Student: What surface does this binder cover on YwlE, the low molecular weight protein-tyrosine phosphatase from Eubacteriales?

The target sequence is MMQKDNRTIAFVCTGNTCRSPMAEAIFNDMAEKNGVCVRAESFGIATSTGLPVSENSVIACKEIGIDLSGKASTAVADAGIEKYEKFYCMSQSHAKMLIQFFLVQPEKIAVLGISDPYGGDIEVYRHCRDEIVNSVKEILKAYEN

The starting binder, a 75-residue minibinder, is NRLEEIKRLARKNFKMLHVPGEPPFERAMREFERAMEAAKTEEEALEVYKKYIYRMFRPMSERIRRKLGGEPLSQ

Predicted starting complex, target first:
């Protein structure tokens, strides 16, 4: 196991305002608490940099002690995606776009299959958050050894 | 040959993303085509592709958002 490298992973969705900001924050919180030396970032494939995270995402994460207020979206062009060792996509379509247009090696990509909460109420966002928590727990197992 | 195949696939991807008549996309396409035509090796062609592909992903284009299978940014 290499020590002191800057290991960075990415969570990917379309807008980087609903799902992937929650995944980023949940991962970083849990990784810190478990002593895992990997940091997450997130970006959107079709978005602007600087858009606010959805209010319902902020609320849903605050309920589990994670503060997304003030978090802003990052567009794929601004992410510097060459630095990421692994990409965790919310859907298959995100993965297909990374492979086809950005030439990301398929072995660097995993698809989480997180439901799109867009247009839903807070209960939909709570369900989405819980799916993300469970996925992050599974991801972290890969880094514990 | 492999160089020409790389150029063909790169041009296909750019055409899928192109929004004709929009100045930023028109400029990106022109610059990409000039650089790709000049590429003489596989490595050069891939570098041209990587350099310019990000300019084809702009949030102002509904066509590009649909190509990405993305959600609307607003209702």
């Amino acid at each position: 196991m290499m020590q002191k490298d800057n290991r960075t992973i990415a969570f990917v969705c379309t807008g980087n305002t609903c799902r992937s900001p929650m995944a980023e924050a949940i991962f970083n919180d849990m990784a810190e608490k478990n002593g895992v030396c990997v940091r997450a970032e997130s970006f959107g494939i079709a978005t602007s940099t600087g858009l606010p995270v959805s209010e319902n995402s902020v609320i849903a994460c605050k309920e589990i002690g994670i503060d997304l207020s003030g978090k802003a979206s990052t567009a794929v062009a601004d992410a510097g995606i060459e630095k990421y060792e692994k990409f965790y996509c919310m859907s298959q379509s995100h993965a297909k776009m990374l492979i086809q247009f950005f030439l990301v090696q398929p072995e660097k990509i995993a698809v989480l299959g997180i439901s799109d909460p867009y247009g839903g109420d807070i209960e939909v966002y709570r369900h989405c958050r819980d799916e993300i928590v469970n996925s992050v727990k599974e991801i972290l197992k890969a880094y514990e050894n | 040959n492999r160089l020409e195949e790389i150029k063909r696939l790169a041009r296909k991807n750019f055409k899928m993303l192109h929004v004709p008549g929009e100045p930023p996309f028109e400029r990106a396409m022109r610059e990409f085509e000039r650089a790709m035509e000049a590429a003489k090796t596989e490595e050069e062609a891939l570098e041209v592709y990587k350099k310019y592909i990000y300019r084809m992903f702009r949030p102002m284009s509904e066509r590009i958002r649909r190509k990405l299978g993305g959600e609307p940014l607003s209702q």

Tutor: It covers a largely hydrophobic patch around the target's Phe101 and Phe102, and reaches toward the charged Arg19 and Asp116. The binder's first helix contributes Asn13 and Leu17, its third helix Tyr49, Ile53, Tyr54 and Phe57, and its tail loop Glu71. Every structure and binding outcome here comes from computation, not experiment.

Student: Each design mutates the best design so far and is compared with it. What does Phe57Leu do to predicted affinity?

Tutor: It lowers it sharply. The binder's Phe57 rests against the target's Ile45, Phe101 and Phe102, and with leucine no reliable complex emerges. Leucine is hydrophobic too, so the site probably needs the ring's size or flat shape.

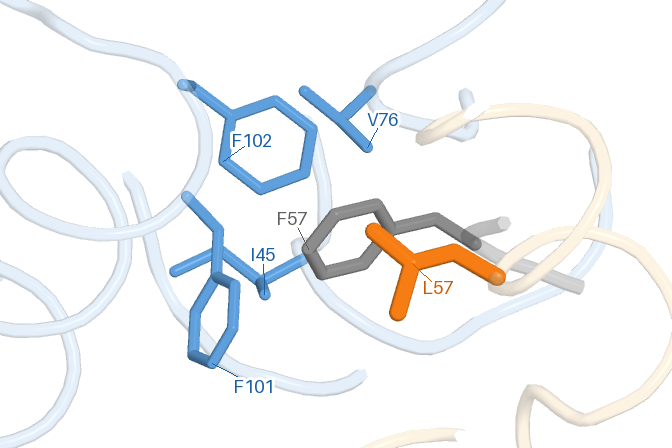
Phe57Leu beside target Ile45, Val76, Phe101 and Phe102, with the old side chain gray, the new one orange and target residues blue. These views use one predicted model apiece and draw its polar contacts as dashes; the description keeps to bonds found in a majority of the models.

Student: Does Phe57Arg/Leu68Thr improve or worsen modelled binding?

Tutor: It worsens it greatly, leaving the binder's placement uncertain. Leu68, in the third helix, has no lasting target contact to lose. I suspect the charge replacing Phe57 in a greasy site, though the mutations aren't separated.

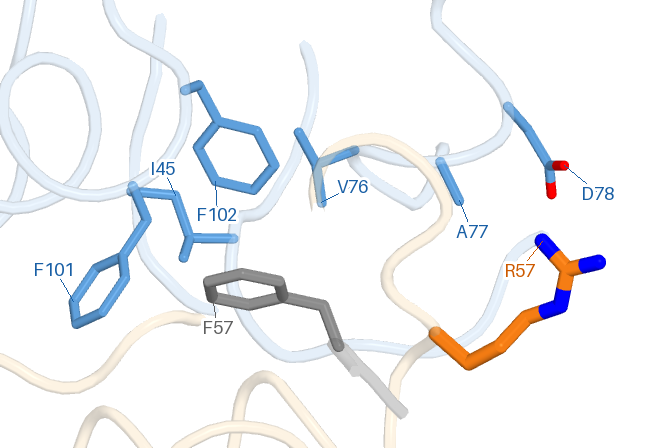
Phe57Arg laid onto the earlier pose, near target Ile45, Asp78, Phe101 and Phe102.

Student: How does Tyr49Arg/Glu71Lys affect the computed favourability of binding?

Tutor: It goes down. Tyr49 hydrogen-bonds to the backbone of target Phe101 and lies against that residue and Leu103. Arginine keeps Leu103 but leaves Phe101, bonding to the target's Gln100 backbone instead. Lys71 trades a salt bridge with target Arg19, and an awkward approach to like-charged Asp116, for contact with Tyr118. Either mutation could be responsible.

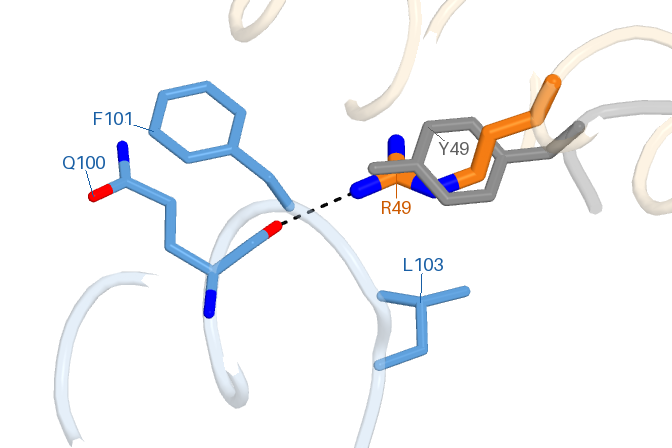
Tyr49Arg beside target Gln100, Phe101 and Leu103.

Student: Is Leu17Phe/Gln75Phe predicted to be the better binder?

Tutor: No, far worse, with no trustworthy binding position. Leu17 sits against target Phe101, where a bulkier ring may not fit. Gln75, the binder's last residue, has no stable contact at this stage, but its mutation could matter too.

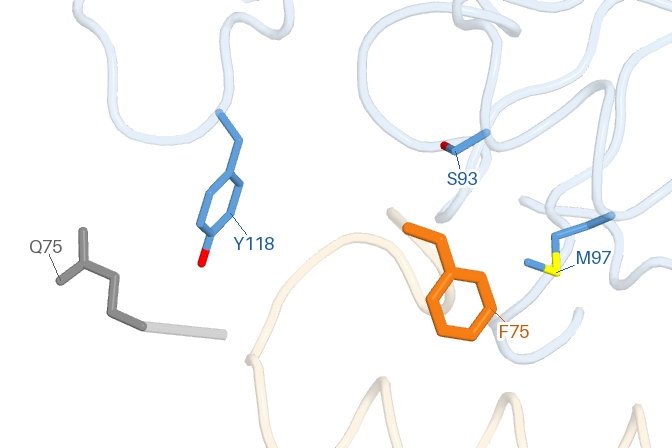
Gln75Phe laid onto the earlier pose, near target Ser93, Met97 and Tyr118.

Student: What does Leu17Val/Phe57Asp do to expected affinity?

Tutor: It lowers it. Val17 still reaches target Phe101, but the small, charged Asp57 loses the ring's hydrophobic contacts. The binder shifts, bringing its Leu9 onto target Leu103 and its Met56 onto Phe101 and Phe102, while its Tyr54 leaves target Val76. The new packing apparently cannot make up the loss.

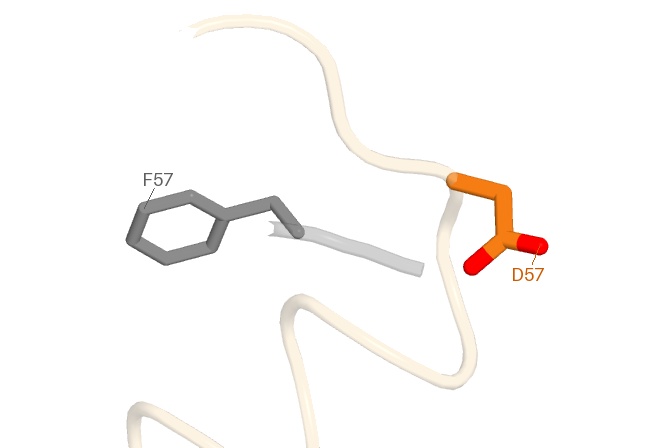
Phe57Asp, with the old binder laid onto the new pose and no target residue close enough to draw.

Student: Does Arg2Leu help or hurt predicted binding?

Tutor: It helps, and this becomes the best design so far. Neither side chain, at the start of the first helix, holds a contact with the target. The binder's position shifts, but the contacts don't explain the gain.

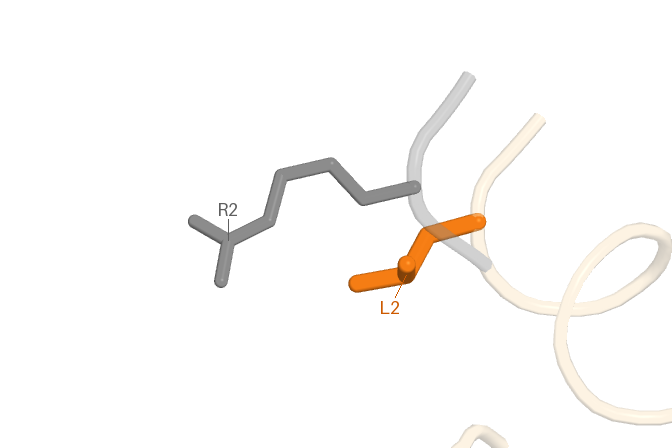
Arg2Leu, with no target residue close enough to draw.

Student: With Leu2 carried forward, how does Arg58His/Ser74Leu affect computed favourability?

Tutor: It is essentially unaffected, so neither is kept. Arg58, in the third helix, grazes target Ala46 and Thr47, and Ser74, in the tail, rests on target Tyr118. The binder moves and both replacements lose contact, suggesting these contacts are dispensable here.

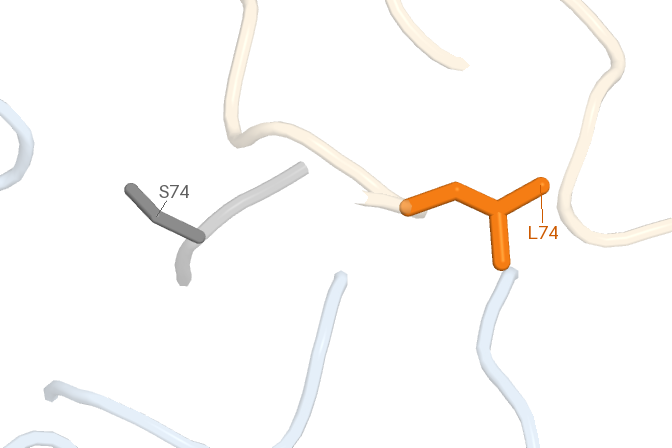
Ser74Leu, with the old binder laid onto the new pose and no target residue close enough to draw.

Student: Is Met16Glu predicted to bind better?

Tutor: No, worse. Met16, in the first helix, only brushes target Gln100 and Phe101. Glutamate hydrogen-bonds to the former and lies against the latter, but the binder's Ile53 loses target Phe102 and its Tyr54 loses Val76. That lost packing may outweigh the new bond.

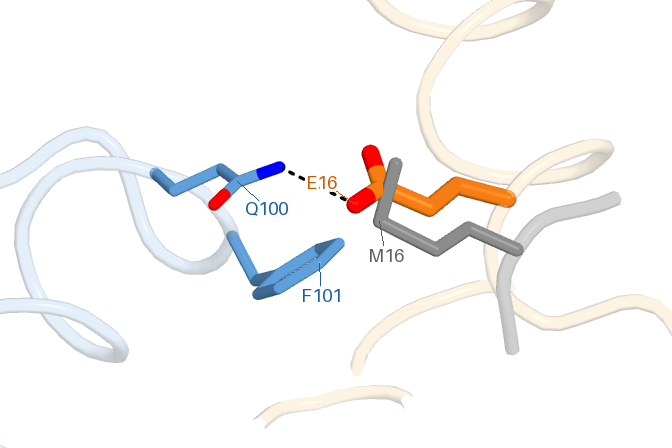
Met16Glu beside target Gln100 and Phe101.

Student: What does Leu17Phe/Tyr49Trp/Arg58Gln/Arg65Met do to modelled affinity?

Tutor: It lowers it steeply, and no dependable complex forms. Larger rings at binder positions 17 and 49 may crowd target Phe101, and tryptophan lacks the hydroxyl tyrosine can offer that backbone. Arg58 makes only light contact and Arg65, further along the third helix, nothing lasting, but no mutation can be singled out.

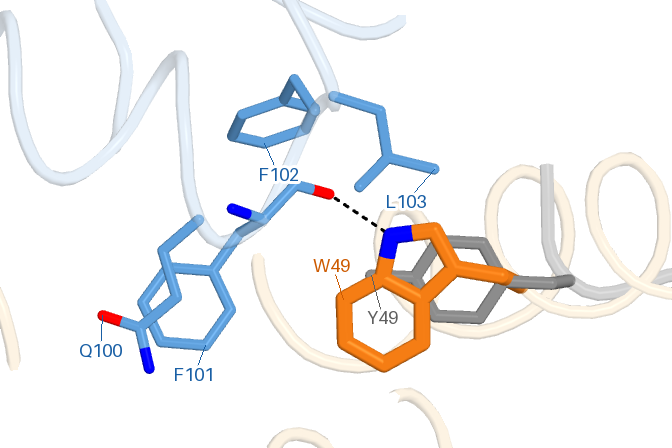
Tyr49Trp beside target Gln100, Phe101, Phe102 and Leu103.

Student: Does Phe57Leu/Arg58Leu/Pro59Glu/Gly70Ser improve or worsen predicted binding?

Tutor: It worsens it greatly, with no settled placement. Phe57Leu did that alone, so it may suffice here. The design also replaces Arg58, Pro59, which touches target Thr47 and Ser48, and Gly70, a loop residue without a lasting contact.

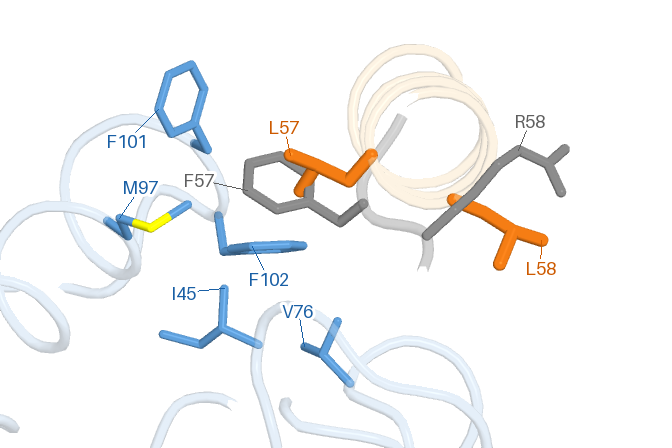
Phe57Leu and Arg58Leu near target Ile45, Val76, Met97, Phe101 and Phe102.

Student: How does computed favourability respond to Phe57Ile?

Tutor: It falls a long way, and the binding position is again uncertain. Like leucine, isoleucine probably cannot fill the space among target Ile45, Phe101 and Phe102 as a ring does. Its branching near the backbone also suits helices less well.

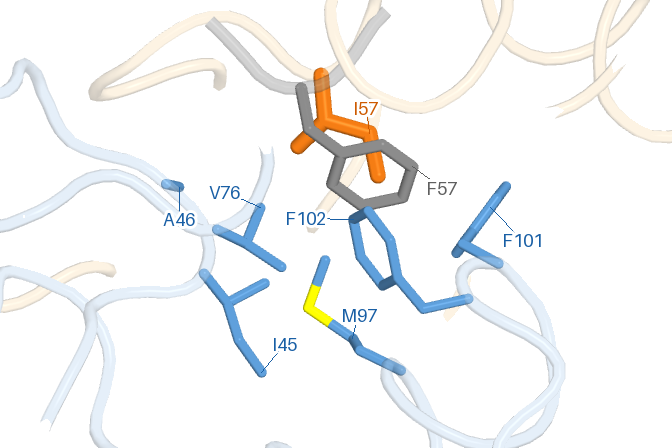
Phe57Ile near target Ile45, Val76, Met97, Phe101 and Phe102.

Student: Is Arg58Leu/Gln75Thr predicted to be the better binder?

Tutor: No, much worse, without a credible complex. Arg58 only skims target Ala46 and Thr47, and Gln75 now skims target Thr17. Both long polar side chains are shortened, but such faint contacts don't explain so large a drop.

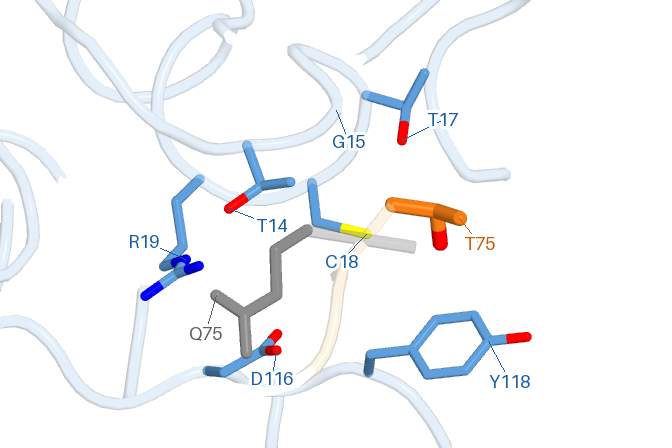
Gln75Thr near target Thr14, Thr17, Arg19, Asp116 and Tyr118.

Student: What does Tyr49Phe/Arg58Gln/Glu71Asp/Gln75Val do to expected affinity?

Tutor: It lowers it greatly. Phe49 lies against target Phe101 and Leu103 but has no hydroxyl for the backbone hydrogen bond. The shorter Asp71 loses glutamate's salt bridge to target Arg19 and hydrogen bond to His94. Gln58 remains peripheral, and Val75 puts a greasy group against the target's charged Asp116. The binder shifts and gains packing on target Gln100, Phe101 and Leu103, which apparently doesn't repay the lost polar bonds.

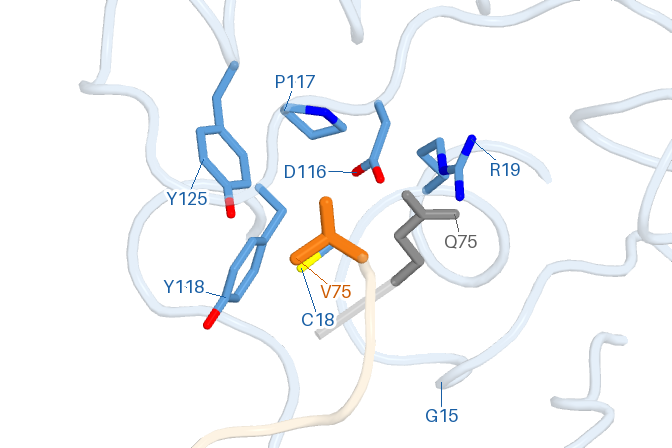
Gln75Val near target Cys18, Arg19, Asp116 and Tyr118.

Student: Does Leu17Trp/Gln75His strengthen or weaken modelled binding?

Tutor: It weakens it severely, leaving no convincing arrangement. Tryptophan may be too large for Leu17's place against target Phe101. However, every design that changes Gln75 has also fallen far, so either mutation could be the cause.

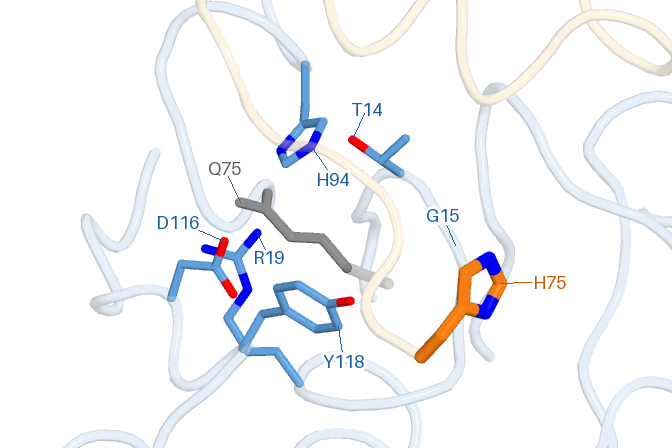
Gln75His laid onto the earlier pose, near target Thr14, Arg19, His94 and Asp116.

Student: How does Phe14Leu/Met16Glu/Thr41Ser/Arg65Lys affect computed favourability?

Tutor: It goes up, making this the best design so far. Glu16 hydrogen-bonds to target Gln100, and Lys65 just reaches target Ala46. Position 14, in the first helix, and position 41, in a loop, have no lasting contact before or after. The binder's Ile53 gains target Phe101, while its Arg58 meets target Ala77 and forms a salt bridge with Asp78. Met16Glu alone was unfavourable, so the gain seems to depend on the accompanying mutations.

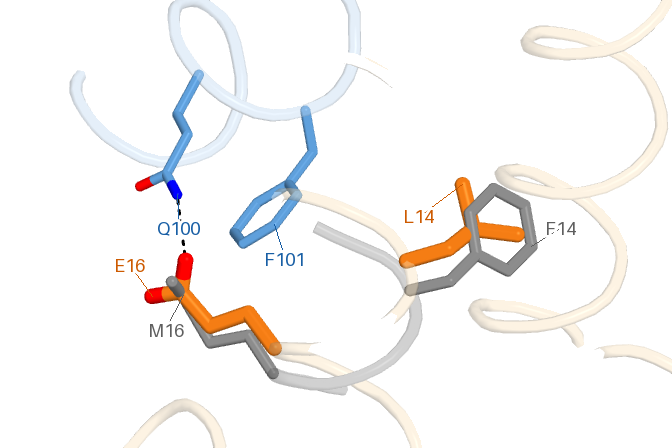
Met16Glu and Phe14Leu, with target Gln100 and Phe101.

Student: Keeping all of those, is Glu37Arg/Pro59Val predicted to bind better?

Tutor: Yes, far better, and both are carried forward. Neither position 37, in the second helix, nor position 59, in the third, now holds a target contact, before or after mutation. The binder shifts, and its Ile64 settles on target Thr47. Proline disrupts helical hydrogen bonding, so replacing it may reshape the third helix, but Arg37 could contribute too.

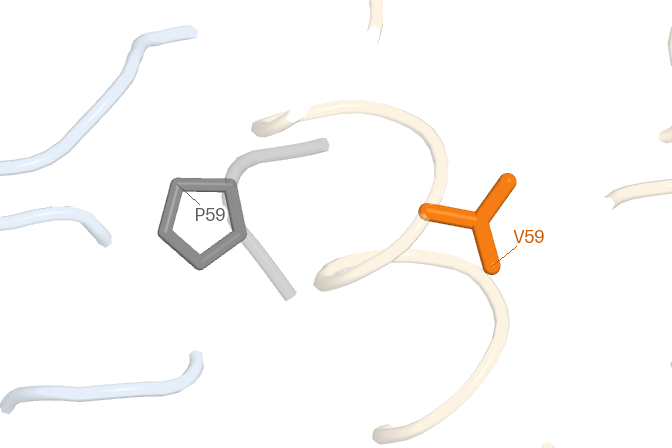
Pro59Val, with the old binder laid onto the new pose and no target residue close enough to draw.

Student: What does Val59Leu/Pro72Ser do to predicted affinity?

Tutor: Nothing meaningful, so neither is kept. Position 59 stays off the interface. Ser72 loses proline's contacts with target Thr17 and Pro52, and the binder's Ser74 leaves target Tyr118, suggesting that this tail packing adds little.

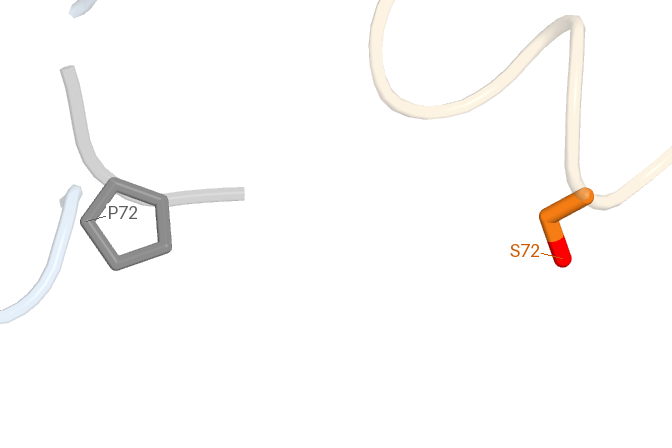
Pro72Ser, with the old binder laid onto the new pose and no target residue close enough to draw.

Student: Does Glu71Asp improve or worsen modelled binding?

Tutor: Neither; it looks neutral and is not kept. Glu71 no longer pairs with target Arg19 and merely brushes Leu51. The shorter aspartate loses that touch, so there is probably little at stake.

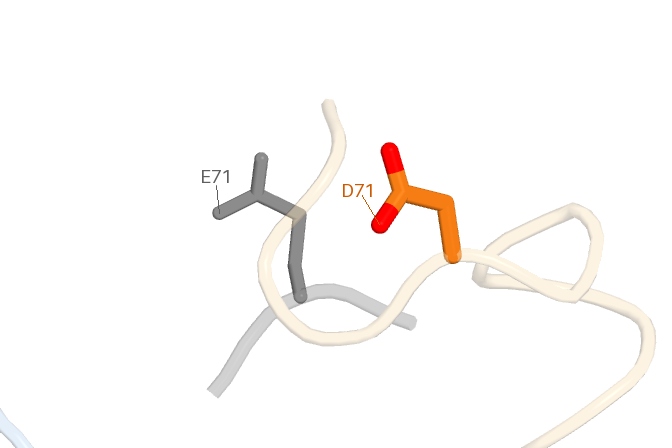
Glu71Asp, with the old binder laid onto the new pose and no target residue close enough to draw.

Student: How does Glu71Lys affect computed favourability?

Tutor: It holds steady, and glutamate stays. Lysine grazes target Leu51 just as glutamate does. With no salt bridge to break in this pose, even reversing the charge seems harmless.

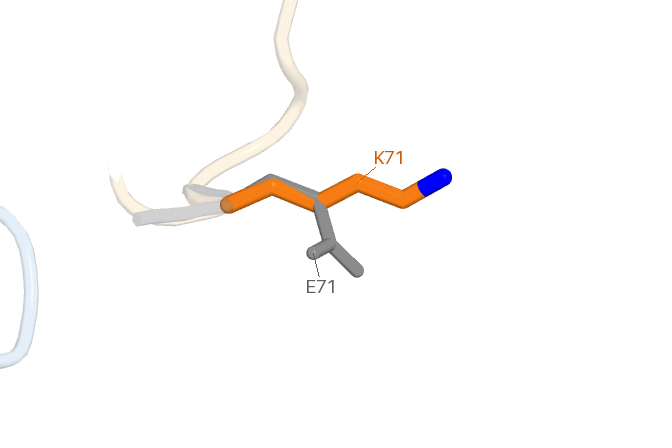
Glu71Lys, with no target residue close enough to draw.

Student: Which design is best overall?

Tutor: The one carrying Arg2Leu/Phe14Leu/Met16Glu/Glu37Arg/Thr41Ser/Pro59Val/Arg65Lys. It is predicted to bind far better than the starting binder, with a confidently modelled interface.

Its sequence is NLLEEIKRLARKNLKELHVPGEPPFERAMREFERAMRAAKSEEEALEVYKKYIYRMFRVMSERIKRKLGGEPLSQ

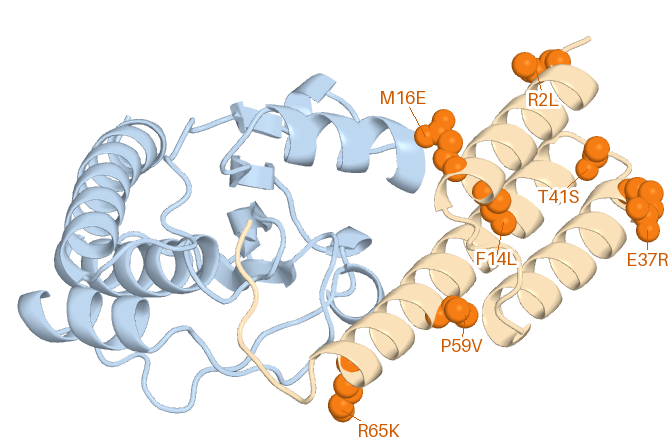
The whole final complex, with the target pale blue, the binder pale orange and the side chains that differ from the start as orange spheres.

Student: So what does this target want from a binder?

Tutor: Above all, the predictions favor phenylalanine at binder position 57, which ends up against the target's Val76, Met97, Phe101 and Phe102. Around it, hydrophobic Leu17 and Ile53 cover target Phe101, and Tyr54 covers Ala77 and Phe102. At the rim, they favor hydrogen-bonding side chains: the binder's Tyr49 to the target's Phe101 backbone, and its Asn13 and, in the right context, Glu16 to target Gln100.

Further along, the binder's Ser61 bonds to the target's Thr47 backbone, its Ile64 lies on Ala46 and Thr47, and the backbone of its Leu73 and Gln75 bonds to target Thr17 and Thr14, respectively. Binder position 71 accepts either charge in this pose, and valine or leucine appears to suit position 59.

The predictions argue against aliphatic or charged replacements for Phe57. They also discourage large rings at binder position 17, replacing Tyr49 or Gln75, and leucine or glutamine at 58, though those appear only in combinations. The improvements largely involve residues without direct target contact, so the predictions favor keeping the hydrophobic core of the interface while adjusting the helices that position it.